Client: The target is a MarR family EPS-associated transcriptional regulator.

Target sequence: MTDNNKNNDKDLEVLRYLENQEKISQRELSANLGISLGKVNFILKALVEKGNVKARNFINNKNKRAYAYYLTPKGIEEKTRLTINFFKRKMQEYDDIKKELKQLEDEINKNKKENE

Starting minibinder: MSKFEILFDMAEMLMEDLKKVNDPHLQRIAEEMEEAKEEYKNAGGEEAVEELYEDMREFLDEL

A model of the two together, with the target as the first chain:
Amino acid sequence: MTDNNKNNDKDLEVLRYLENQEKISQRELSANLGISLGKVNFILKALVEKGNVKARNFINNKNKRAYAYYLTPKGIEEKTRLTINFFKRKMQEYDDIKKELKQLEDEINKNKKENE
Amino acid sequence: MSKFEILFDMAEMLMEDLKKVNDPHLQRIAEEMEEAKEEYKNAGGEEAVEELYEDMREFLDEL
């Protein structure tokens, strides 16, 4: 399950960057996310194939590989779903940590009373 | 950054996302979150943190 969460978290990061930037190149995404240009291209291609993102060419450029990316309505819904699941997971992790700390605190207090 | 500020920021991020989806159920939940957020706006202390946390949990469970 952790591999699926890693993929979902990276998809969420890309979707959030695209939502906050009217234009962003794959190189800018690569730099901002700290991942290779090839991985950015792979993620974007998958998001476009799923219908979460659309790509538009810039006209007037001899190198038509310049693209603008934007979220479709489906992409906005998917981003929201990923956000919900991310926060649910983080709150569960917090609860687990709180439980572990309470157990340790109880053990420390029991040992103090028995030794003192 | 306090635990309250972190939870408050999480709630605001989620609320903003929900408002962007064209789904009346999600938009209603976002409105409920906004009303709850306003109740906590001047709150502080450990009791307010626990109350906000439980409200966030309830909102997430509805989603």

Consultant: All the structures and outcomes here are computed predictions, and none has been checked by experiment.

Client: The first round is L60H, in the binder's third helix. How does it do?

Consultant: It ranks far lower than the starting design, which remains the parent, the design that further edits build on. L60 lies against the target's F87, K88 and M91, and with histidine there is no reliable placement of the binder. A polar ring probably suits this largely greasy patch poorly.

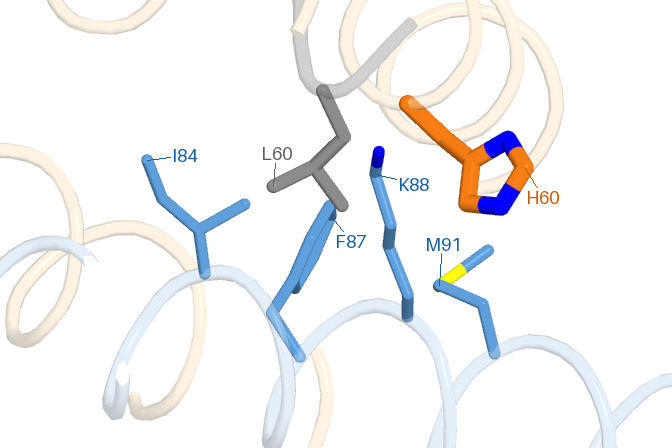
L60H, with the old side chain in gray, the new one in orange and target residues I84, F87, K88 and M91 in blue. Each close-up shows one of several predicted models, with close polar atoms joined by dashes; the text goes by what most predictions agree on, which may be fewer bonds.

Client: What about D17L, in the first helix?

Consultant: It underperforms badly in silico and is dropped. D17 forms salt bridges with the target's R16 and K79 and hydrogen bonds with T80 and T83. A leucine side chain can supply neither kind of interaction, which may be why no dependable complex emerges.

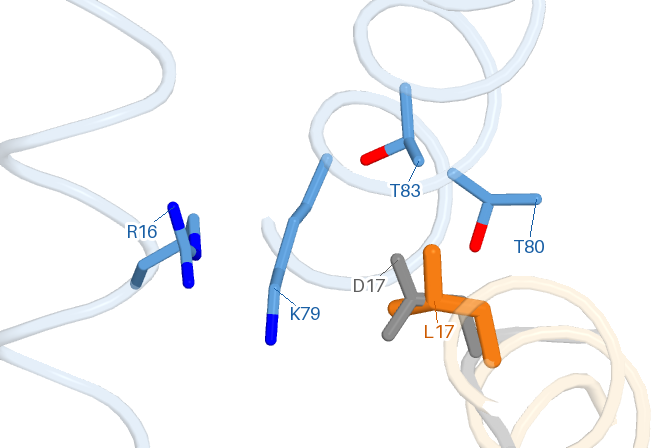
D17L beside target residues R16, K79, T80 and T83.

Client: And L26Y, in the second helix?

Consultant: That ranks higher and becomes the parent. Neither residue makes a lasting contact with the target here. Elsewhere, binder V21 gains contact with target I76 and binder L60 with target I84, while D17 loses its backbone hydrogen bond to target T80. The benefit may be indirect, with the larger ring adjusting how the helices sit.

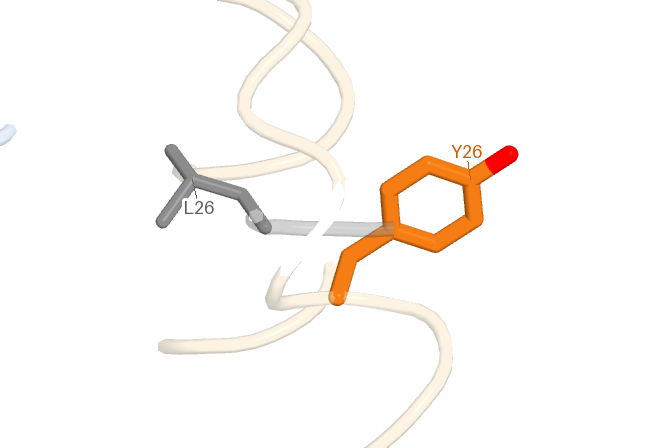
L26Y, with the old binder overlaid on the new pose and no target residue near enough to draw.

Client: How does L60V fare?

Consultant: Lower than the parent, so leucine stays. Leucine reaches the target's I84, F87, K88 and M91, whereas valine keeps only K88, although binder R57 picks up M91. Being hydrophobic seems insufficient here, since the shorter side chain cannot span the patch.

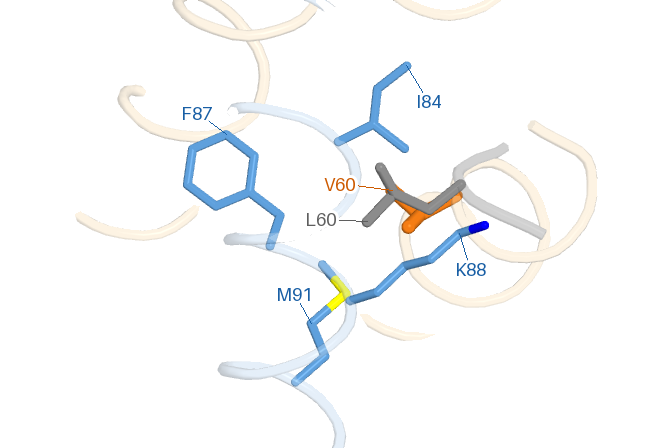
L60V with target residues I84, F87, K88 and M91.

Client: What does K3L do, near the start of the first helix?

Consultant: It outperforms the parent in silico and is carried forward. Lysine and leucine both only graze target Y94. Binder Y26 now settles against target T80 and I84, while L60 loses its contact with target M91 and its backbone hydrogen bond to K88. Leucine may be a better neighbor for an aromatic ring, but the local contacts do not explain the gain.

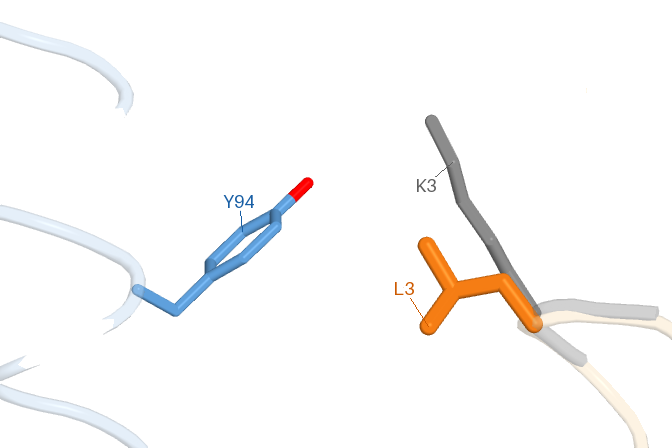
K3L near target residue Y94.

Client: Next is K20R, at the other end of that helix.

Consultant: The design ranks lower, and the edit is discarded. Arginine keeps lysine's salt bridge to target E19 and also rests against that residue, but binder D17 loses its salt bridge to target R16. The bulkier charged group may disturb the neighboring polar network.

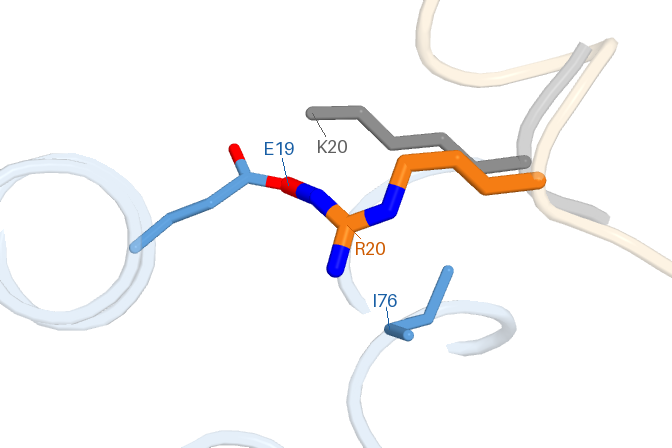
K20R with target residues E19 and I76.

Client: D17L comes up again, now on the parent carrying K3L/L26Y. What happens?

Consultant: It ranks lower, so aspartate stays. This time there is a modelled complex, with leucine lying against the target's K79 and T83, but the salt bridges to R16 and K79 and the hydrogen bond to T83 are gone. Binder M13 also loses touch with target R16. Nonpolar contact apparently cannot replace charge pairing at this site.

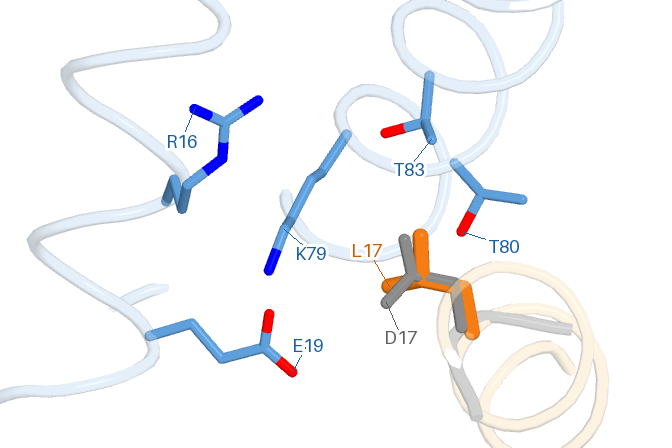
D17L among target residues R16, E19, K79, T80 and T83.

Client: What about L60Q?

Consultant: It underperforms by a wide margin in silico and is not kept. Glutamine still meets target F87 and K88, trading I84 for M91. Some contacts appear along the binder's first helix, but V21 loses target E77, Y26 loses target T80, and Y53 loses its hydrogen bond to the backbone of target M91. Glutamine has the reach, so the likely cost is placing a polar amide among nonpolar groups.

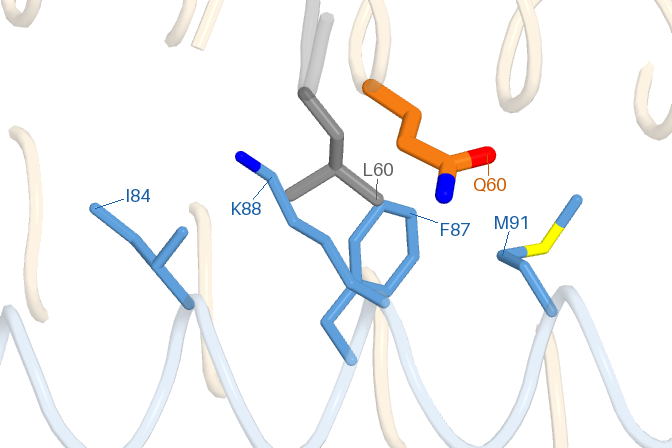
L60Q beside target residues I84, F87, K88 and M91.

Client: How does M10T/M13L/E50L/R57S do, across the first and third helices?

Consultant: Far lower, leaving the parent unchanged. T10 and L13 keep their predecessors' contacts with target F87 and R16, respectively. S57 gives up the salt bridge to target D95, and L50 loses a faint contact with target K98. Target I84 also loses binder Y26 and L60 while gaining L14. The missing salt bridge is a plausible cause, but no edit is isolated.

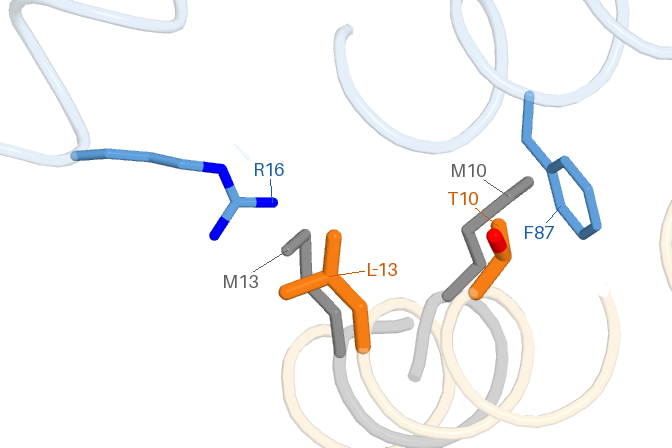
M13L and M10T with target residues R16 and F87.

Client: And M13I/K20Q/E39K/E58S, spread over all three helices?

Consultant: This set ranks higher, and all four edits enter the parent. K20 pairs with target E19 but sits near the like charge of target K79; neutral Q20 hydrogen bonds to both. Binder position 13 moves from target R16 to F87, and D17 regains its backbone hydrogen bond to target T80. Positions 39 and 58 have no stable target contact before or after. Relief of charge repulsion and added packing on F87 could both help, though the credit belongs to the group.

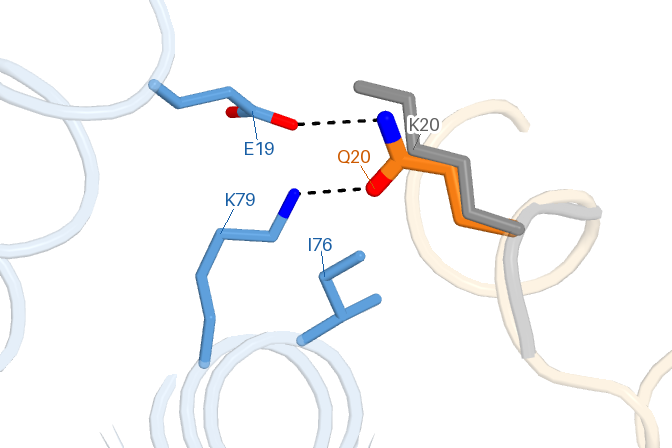
K20Q with target residues E19, I76 and K79.

Client: What comes of G44T/L52F/R57K/E62Q, in a loop and the third helix?

Consultant: It ranks about level with the parent, which stays. K57 preserves the salt bridge to target D95 and adds contact with M91, suggesting that either positive side chain can serve. The other edited positions stay off the target. Further contacts appear, including binder M10 with target M91 and binder L14 with target I84, without lifting the design.

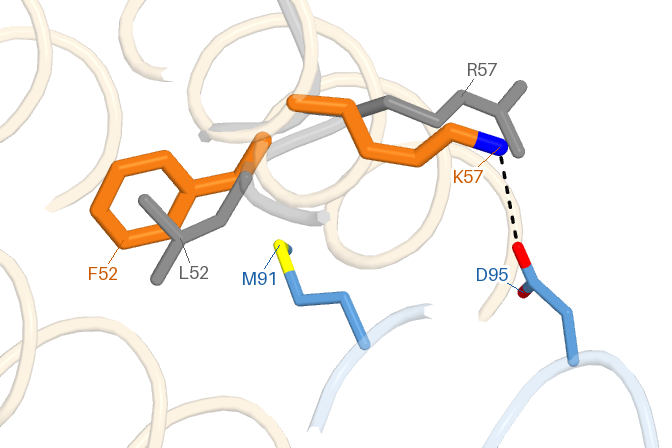
R57K and L52F with target residues M91 and D95.

Client: And D61N, late in the third helix?

Consultant: The ranking is essentially unchanged, and the edit is not adopted. Neither aspartate nor asparagine engages the target steadily, so this charge seems to matter little, even right beside binder L60.

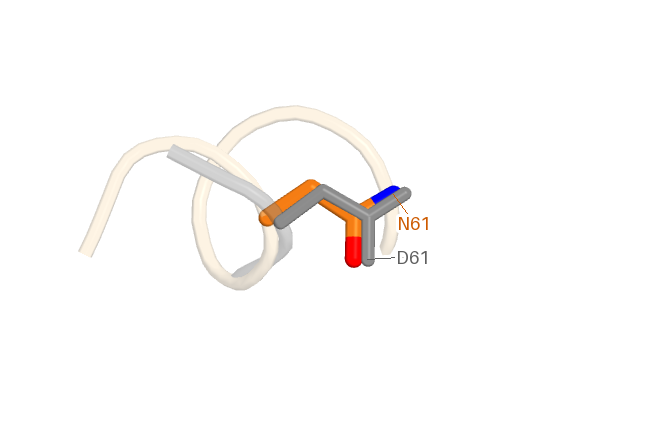
D61N, with no target residue close enough to show.

Client: What about E34Q, in the second helix?

Consultant: It performs about the same in silico, so the parent keeps E34. Neither side chain has a regular partner on the target, and swapping the acid for a similarly sized amide presumably leaves the interface alone.

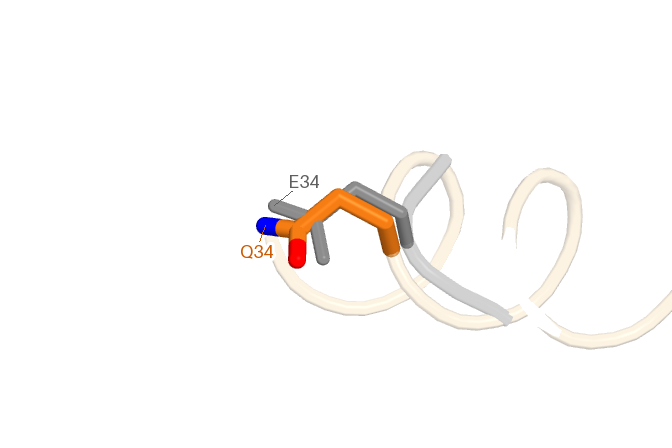
E34Q, with no target residue within drawing range.

Client: How does D17L/L18M/R57G/L60A fare, in the first and third helices?

Consultant: It ranks far lower and is dropped. No trustworthy pose is predicted. The edits remove the charges that pair with target R16, K79 and D95, shrink the leucine that spans I84, F87, K88 and M91 in this parent, and alter a residue at the edge of target T80 and I84. Glycine may also weaken the helix. Earlier rounds cast suspicion on positions 17 and 60, but these effects cannot be separated.

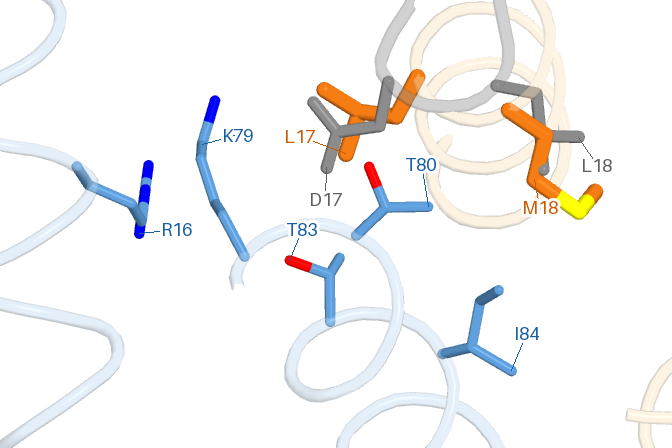
D17L and L18M with target residues R16, K79, T80, T83 and I84.

Client: What does L18Y do by itself?

Consultant: It underperforms heavily in silico, so L18 stays. Leucine only brushes target T80 and I84, while tyrosine presses against both. Binder M10 gains target M91, but Y26 loses target I84, V21 loses target E77, and D17 loses its backbone hydrogen bond to target T80. The new ring probably crowds a surface that its neighbors already use.

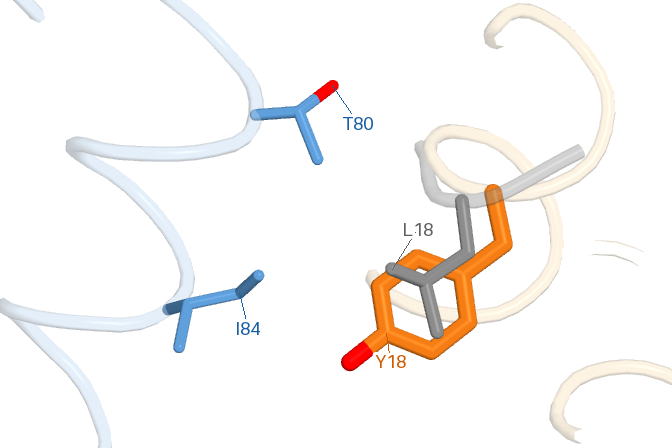
L18Y beside target residues T80 and I84.

Client: Next is L14T/Q20S/L60F/L63N, in the first and third helices and the tail.

Consultant: That ranks far lower, and none of it is kept. The binder shifts on the target. T14 meets target T83 instead of F87, and binder I13 loses F87 too. S20 lacks glutamine's hydrogen bonds, N63 lets go of target I84, and F60 keeps target I84, F87 and K88 but not M91. Thinner hydrophobic coverage is a likely contributor, though phenylalanine cannot be judged separately.

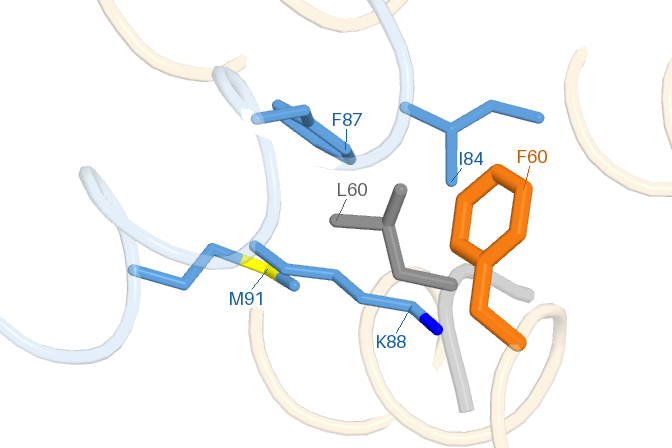
L60F with target residues I84, F87, K88 and M91.

Client: And Q20L/E50L/R57D/L63M, in those same regions?

Consultant: It ranks lower and is set aside. L20 cannot hydrogen bond to target E19 and K79, and L50 loses the salt bridge that E50 makes with target K98 in this parent. D57 forfeits the pairing with target D95, as expected for two acids. M63 still rests on target I84, but binder Y26 loses both T80 and I84. The lost polar pairings may together account for the drop.

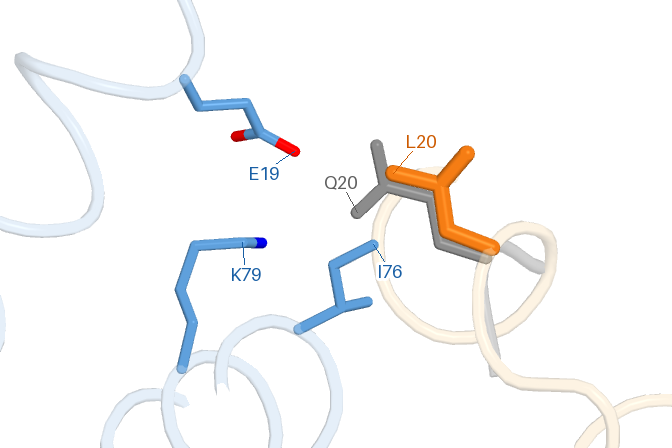
Q20L near target residues E19, I76 and K79.

Client: Which design comes out best overall?

Consultant: The one carrying K3L/M13I/K20Q/L26Y/E39K/E58S. It ranks far higher than the start, and its interface is predicted with confidence.

Its sequence: MSLFEILFDMAEILMEDLKQVNDPHYQRIAEEMEEAKEKYKNAGGEEAVEELYEDMRSFLDEL

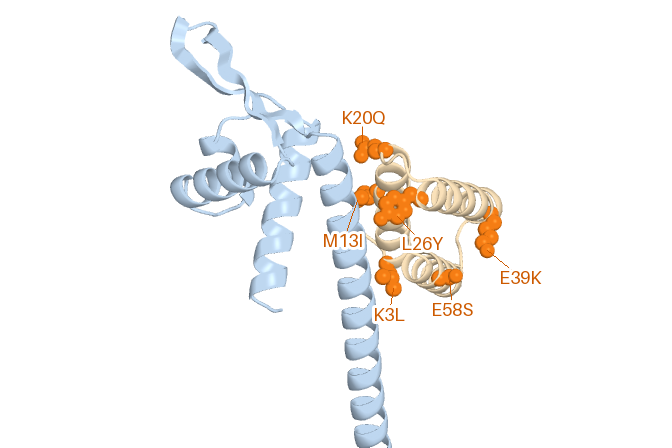
The whole final complex, with the target in pale blue, the binder in pale orange and side chains that differ from the start as orange spheres.

Client: So what does this target want from a binder?

Consultant: The predictions favor hydrophobic cover over the target's I84, F87 and M91. Binder M10, I13 and L14 gather on F87, M56 and Y53 on M91, and L63 on I84, while L60 spans all three. Leucine at 60 outperforms histidine, valine and glutamine in silico. Tyrosine at 26, by target T80 and I84, and leucine at 3, by target Y94, each help as single edits.

Around that patch, they favor matched polar partners: aspartate at 17 for target R16, K79 and T83, and glutamine at 20 for target E19 and K79. A positive residue at 57 pairs with target D95, and glutamate at 50 with target K98, though support for Q20 and these two pairings comes from grouped edits. The changes to avoid are a polar or shorter residue at 60, leucine at 17, tyrosine at 18 and arginine at 20.